The target is a bacterial alpha/beta fold hydrolase.

Target sequence: EKMVKINDVEICTECFGNPDHPALLLIMGANASMIWWDDEFCEKLAAKGRYVIRYDNRDVGRSTFYEPGKIGYTIVDMVDDAAGILDAYNIPKAHVVGMSLGGMLAQILSLKYPNRVLTATMIA

Starting minibinder sequence: NNDDYEVVYVFVIEIFEEGGELYIVSLTVTRLVFDENGNIIDVKEFTLFEAPPEDGKKITLDELIDLILALQDASDDDDKIEKVSHDYFPANN

Backbone model:
């Protein structure tokens, strides 16, 4: 488990596997903690040769949260968070997999940061 | 030159969940090519699988993981991606 400071937020992250393997960033859906990407799922990916990173989006889980009615971020800020996590882990490019909102973030990340994305997978 | 162009493959996997079971109902691929300024200069889209929900491909979580990883590993060649499709959805044309 690793807390990563990105701009004005702290993001709770966790990594699995060998850092020399191709990186795979898991982006969670809206209002969901890392539950869909549980330990078993992440460990299976790591056992198949990926360096897996999952995280709580801002305003979720153990990451920075906001008071109701005081939302101070946009969808693009969440996309920038994903890029910031790659920076914090010194990863120049990664595969990205997201579900629901996380899939939309993965697609926008591919458009805004194509030089940081190997592939993007949206599970809808 | 073209060595600076970025190519990104985007896979969209539509899954229908019913009664705790997972079914793939579509898998589409978009290949995006970006120039060195970040402009999209080519877009190619193709469908590897599509079915009505009642005909969706039942899949376990392990099989979904294998499919995602196989697509990632094939993501430098449209022909390799087509072969992954044939391996996972062999009988439907």

All structures and binding outcomes described here are computed predictions, not measurements.

The first candidate makes the binder substitutions Tyr9Ile, Ile15Phe, Phe34Leu and Asp62Tyr. Originally, Tyr9 and Ile15 form backbone hydrogen bonds with target Ala120 and Ala124, Phe34 rests on target Leu111 and Pro114, and Asp62 pairs with target Lys44. Predicted binding is about the same, so the start remains the working design. Ile9 and Phe15 add packing on target Thr119 and Ile123, perhaps offset by lost salt bridges to target Lys44 and Lys93.

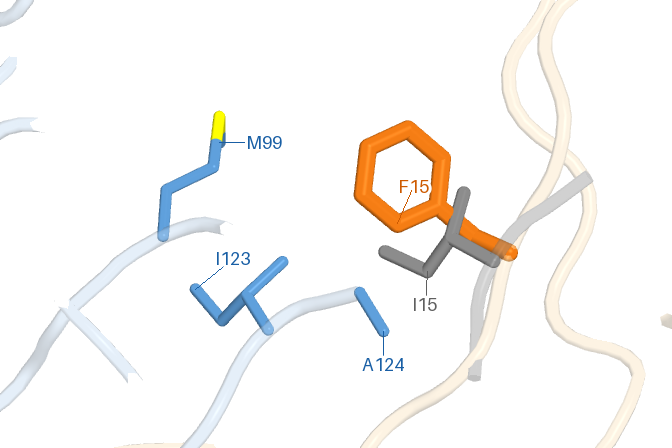
Ile15Phe near target Met99, Ile123 and Ala124, with the old side chain gray, the new one orange and target residues blue. In every panel, a dashed line is a polar contact in that particular model; the text follows the consensus of the predictions, so the two can differ.

Glu6Trp, Tyr9Lys, Ile15Val and Gln72Asp come next. Glu6 forms a salt bridge with target Lys93 and touches its Pro114 and Asn115, Gln72 hydrogen-bonds to target Arg50, and the other two pair with the target backbone. The calculation disfavors the set. The backbone bonds survive and Asp72 bonds to target Thr119 instead, but Trp6 only grazes Lys93, so losing the glutamate's contacts is a plausible cost.

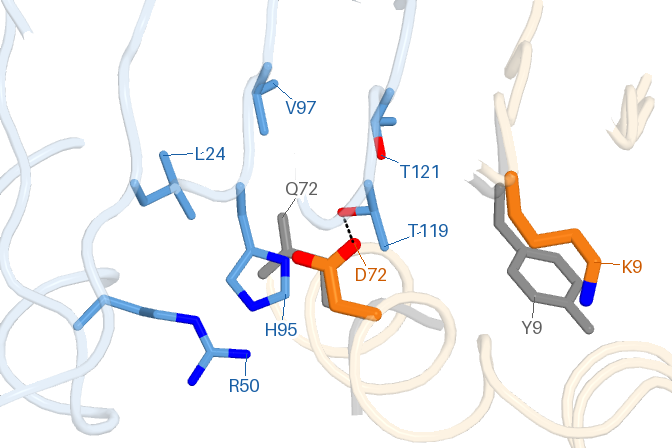
Gln72Asp and Tyr9Lys, with target residues including Arg50, His95 and Thr119.

Val8Leu, Tyr9Trp, Phe11Gly and Asp62Met are tried together. Val8 touches target Pro114, while Phe11 covers target Thr119 and Thr121. This candidate is expected to hurt binding. Gly11 keeps its backbone bonds but has no side chain to cover the threonines, and glycine generally suits strands poorly, either of which could contribute.

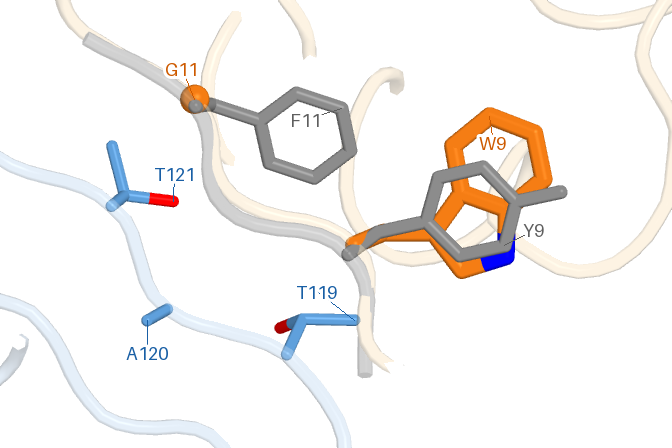
Phe11Gly and Tyr9Trp beside target Thr119, Ala120 and Thr121.

Another candidate combines Tyr9Trp, Phe11Leu, Ile13Val and Leu61Glu. The first three sites run along the target strand, where Ile13 touches target Thr121, and Leu61 meets target Phe41. The prediction hardly moves. Leu11 still reaches Thr121, Trp9 covers target Thr119, and Glu61 pairs with target Lys44. The binder strand seems to tolerate different side chains when its pairing and some packing remain.

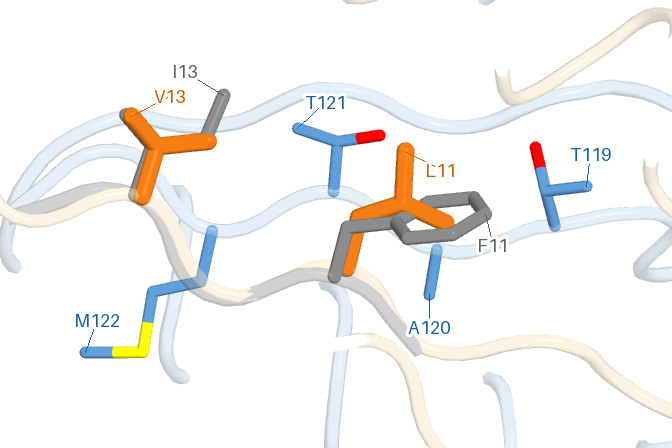
Phe11Leu and Ile13Val along target Thr119 to Met122.

Asp3Pro alters a binder loop residue with no lasting target contact. The calculation is indifferent. Proline makes no steady contact either, which probably explains the result.

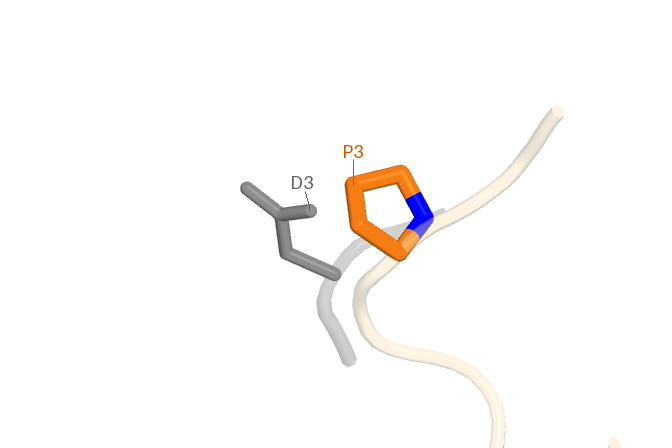
Asp3Pro, with no target residue close enough to draw.

Glu50Asp shortens a side chain on the binder's third strand that does not engage the target. Expected binding is essentially unchanged, consistent with an aspartate that keeps the charge and also stays out of the interface.

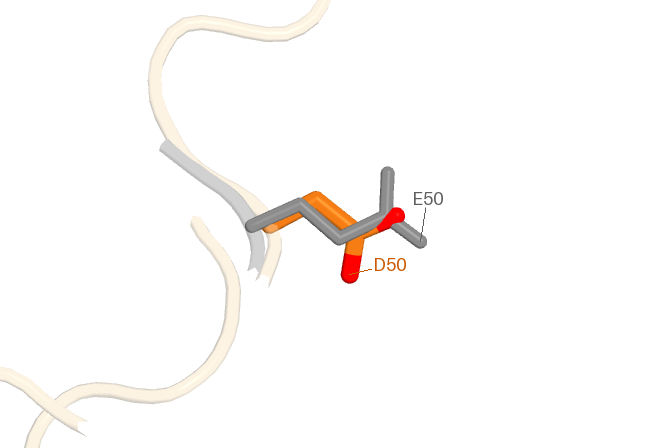
Glu50Asp, with no target residue in drawing range.

Ile13Met, Leu61Ile, Asp62Tyr and Leu69Ile follow. The first three original residues contact target Thr121, Phe41 and Lys44 respectively, and Leu69 lies against target Leu45, Lys48 and Arg50. The candidate is computed to be level with the working design. All these partners are retained, and Ile61 also reaches target Trp36. Tyr62 trades a salt bridge for packing, apparently at little net cost in this combination.

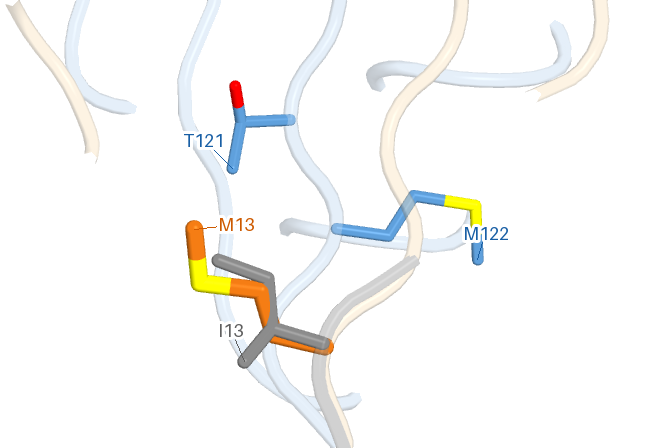
Ile13Met next to target Thr121 and Met122.

Glu6His, Val8Ser, Phe34Tyr and Asp66His replace three residues that touch target Pro114, plus the salt-bridge partner of target Lys48. The combination is disfavored by the calculation. His6 and Ser8 scarcely reach the target and Tyr34 loses target Leu111, although His66 hydrogen-bonds to Lys48. Thinner packing around Pro114 is a likely cause.

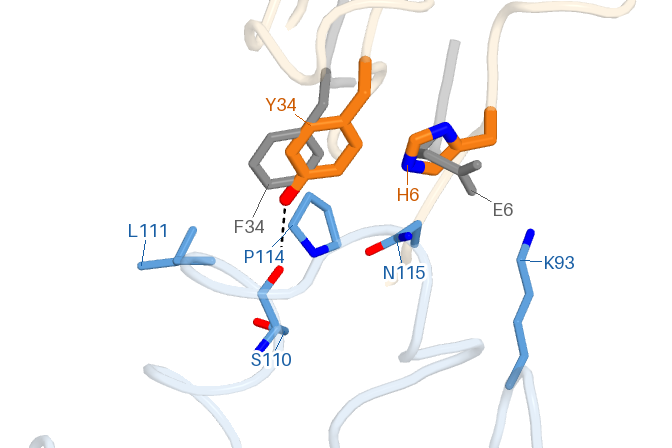
Phe34Tyr and Glu6His, with target residues including Lys93, Leu111 and Pro114.

Ile40Leu changes a binder loop residue that only brushes target Leu111. It is expected neither to help nor to hurt. Leucine's contact is just as marginal, so its different branching probably matters little.

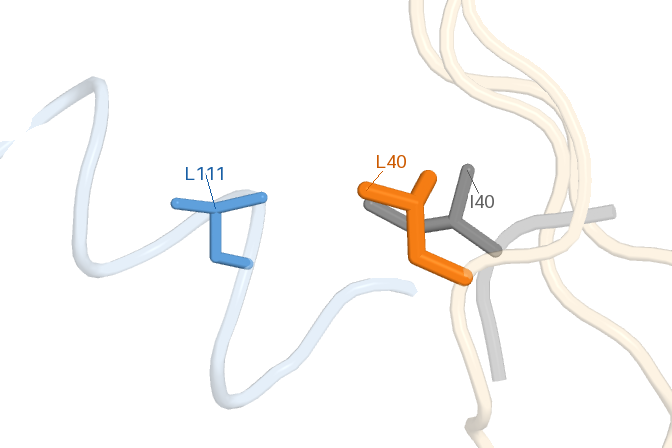
Ile40Leu near target Leu111.

Ser85Gly removes a side chain in the binder's second helix that has no steady contact with the target. The calculation favors it, and it enters the working design. Gly85 also stays clear of the target. Elsewhere, binder Val8 gains packing on target Val117, but that also happens with the neutral Ile40Leu, so the contacts do not explain the gain.

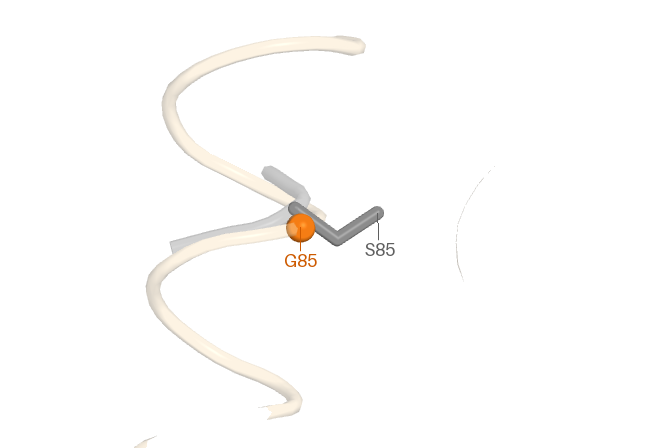
Ser85Gly, with no target residue near enough to show.

On this background come Leu22Met, Phe34Tyr, Asp66Met and Ile68Arg. Leu22 touches target Trp36, Phe34 and Asp66 have their original partners, and Ile68 lightly contacts target Val97, Thr121 and Ile123. The set is expected to hurt binding greatly. Arg68 presses against Val97 and bonds to Thr121, which may bury a charge in largely nonpolar surroundings. Met66 also gives up the salt bridge to target Lys48, binder Gln72 loses its bond to target Arg50, and Tyr34 bonds to the backbone of target Ser110, so the blame cannot be assigned to one substitution.

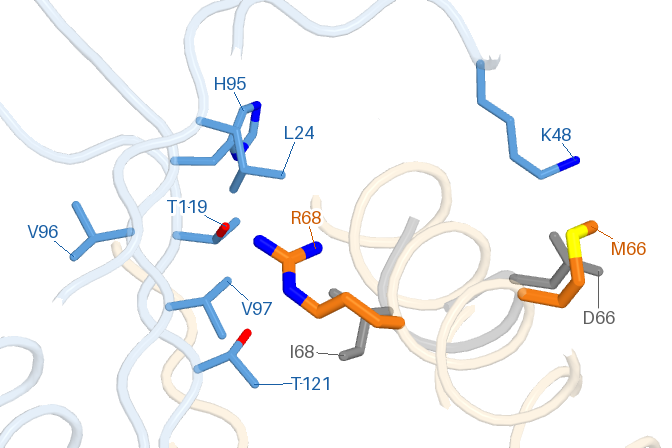
Ile68Arg and Asp66Met, with target residues including Lys48, Val97 and Thr121.

Tyr9Leu, Ile13Phe, Leu61Asn and Asp66Asn change two strand-pairing residues, a leucine now touching target Trp36 and Phe41, and the partner of target Lys48. Predicted binding stays about where it was. Phe13 adds target Ile123, Asn61 shifts to target Ile35, and Asn66 hydrogen-bonds to Lys48, while binder Phe11 loses target Thr121. Gains and losses may cancel.

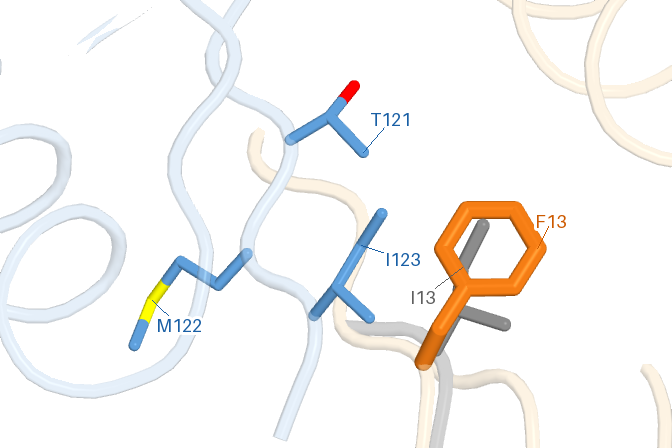
Ile13Phe beside target Thr121, Met122 and Ile123.

The next candidate carries Glu6His, Phe11Trp, Glu14Val and Asp73Glu. Glu6 and Asp73 pair with target Lys93 and Arg50, Phe11 covers the two target threonines, and Glu14 skims target Ala124. The calculation strongly disfavors it. Glu73 keeps its salt bridge, Trp11 bonds to target Thr121, and His6 bonds to the backbone of target Pro114 and Val117. The lost Lys93 bridge and binder Val8's lost packing on Val117 may contribute, though they do not clearly explain so large a drop.

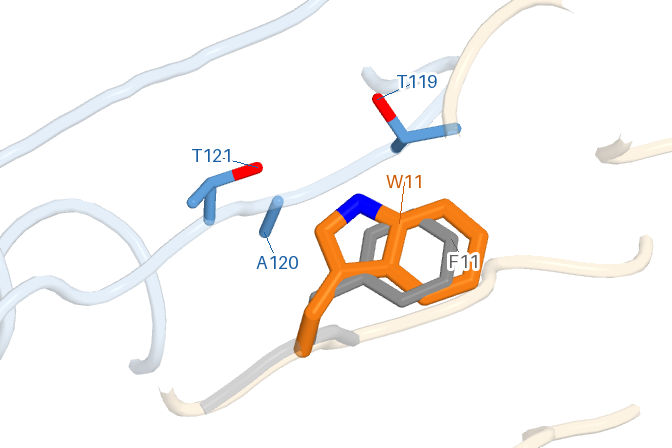
Phe11Trp against target Thr119, Ala120 and Thr121.

Gly38Glu adds a side chain at a binder loop position with no regular target contact. The computed effect is negligible, and glycine stays. Glu38 reaches target Pro114, but this contact is presumably too peripheral to matter.

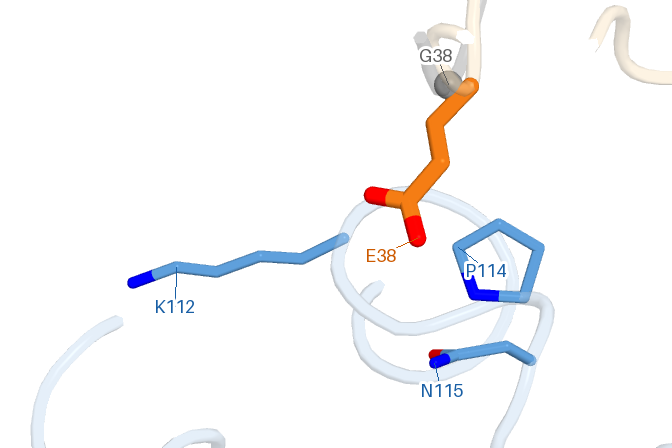
Gly38Glu near target Lys112, Pro114 and Asn115.

Val8Ile, Phe11His, Glu14Gln and Leu61Ile are then combined. Val8 touches target Pro114 and Val117, Phe11 covers target Thr119 and Thr121, Glu14 grazes target Ala124, and Leu61 meets target Trp36 and Phe41. The set is expected to help, and all four join the working design. Ile8 extends its packing to target Ser110. His11 still covers both threonines and adds hydrogen bonds to Thr121 and the backbone of target Ala120. Gln14 remains marginal and Ile61 keeps only Phe41, so positions 8 and 11 are the likelier contributors, although neither is tested alone.

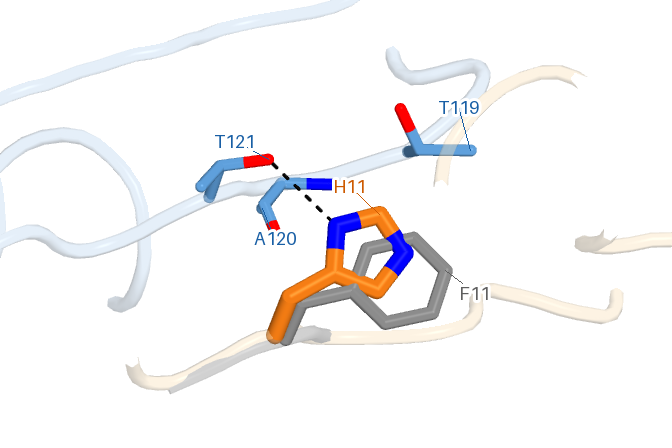
Phe11His with target Thr119, Ala120 and Thr121.

Leu69Ser shrinks the binder residue lying against target Leu45, Lys48 and Arg50. The calculation shows no real preference, so leucine is retained. Ser69 touches only Lys48, but binder Ile65 picks up Leu45, which may compensate.

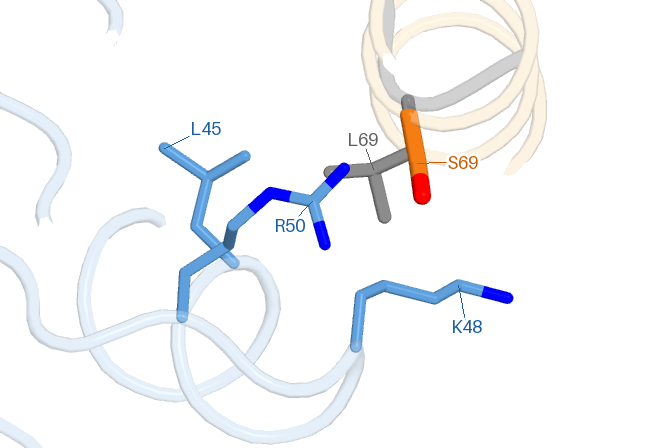
Leu69Ser beside target Leu45, Lys48 and Arg50.

Phe34Tyr, Asp62Asn, Leu64Asn and Leu69Trp make up another candidate. Phe34 sits on target Leu111 and Pro114, Asp62 and Leu69 face the target helix bearing Lys44 and Leu45, and Leu64 just reaches target Ile123. These substitutions are heavily disfavored by the calculation. Tyr34 and Trp69 bond to the backbone of target Ser110 and Lys48 but lose Leu111 and Leu45. Asn62 holds Lys44 without a salt bridge, and Asn64 meets target Trp36. Binder Ile61 also leaves target Phe41, suggesting that the new polar contacts do not repay the combined loss of nonpolar packing.

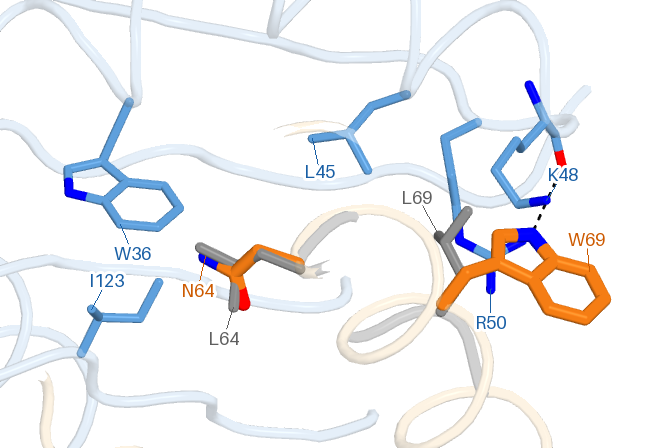
Leu69Trp and Leu64Asn among target Trp36, Leu45, Lys48, Arg50 and Ile123.

The best design overall carries Val8Ile, Phe11His, Glu14Gln, Leu61Ile and Ser85Gly. It is predicted to bind better than the start, and its interface is modelled with confidence.

Final sequence: NNDDYEVIYVHVIQIFEEGGELYIVSLTVTRLVFDENGNIIDVKEFTLFEAPPEDGKKITIDELIDLILALQDASDDDDKIEKVGHDYFPANN

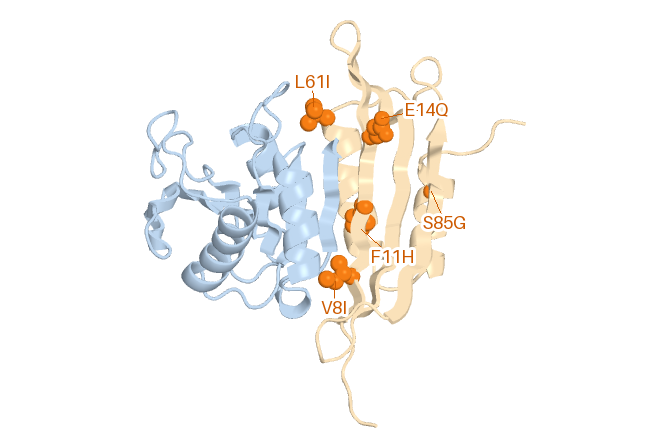
The whole final complex, with the target pale blue, the binder pale orange and side chains that differ from the start as orange spheres.

The predictions favor a binder whose first strand pairs, through the backbone at positions 9, 11, 13 and 15, with target Ala120, Met122 and Ala124. Positions 9, 13 and 15 accept several hydrophobic side chains. Position 11 appears best served by a medium-sized residue that covers the target threonines, with histidine also offering hydrogen bonds, whereas glycine and tryptophan occur only in disfavored candidates. Around target Pro114, the preferred binder residues are Glu6, Ile8 and a nonpolar phenylalanine or leucine at 34. Every candidate that replaces Glu6 or introduces Tyr34 is disfavored, though always alongside other substitutions.

On the binder's first helix, the favored design sets nonpolar Ile61 and Ile65 against target Phe41, and Asp62, Asp66 and Asp73 opposite target Lys44, Lys48 and Arg50, with binder Gln72 also bonding to Arg50. Positions 61, 62, 66 and 69 show some latitude, but Arg68, Asn64 and Trp69 each belong to a strongly disfavored set and are best avoided. Gly85 is worth keeping for its unexplained predicted gain. Across the interface, the predictions favor adding hydrogen bonds only while the main packing and salt bridges are preserved.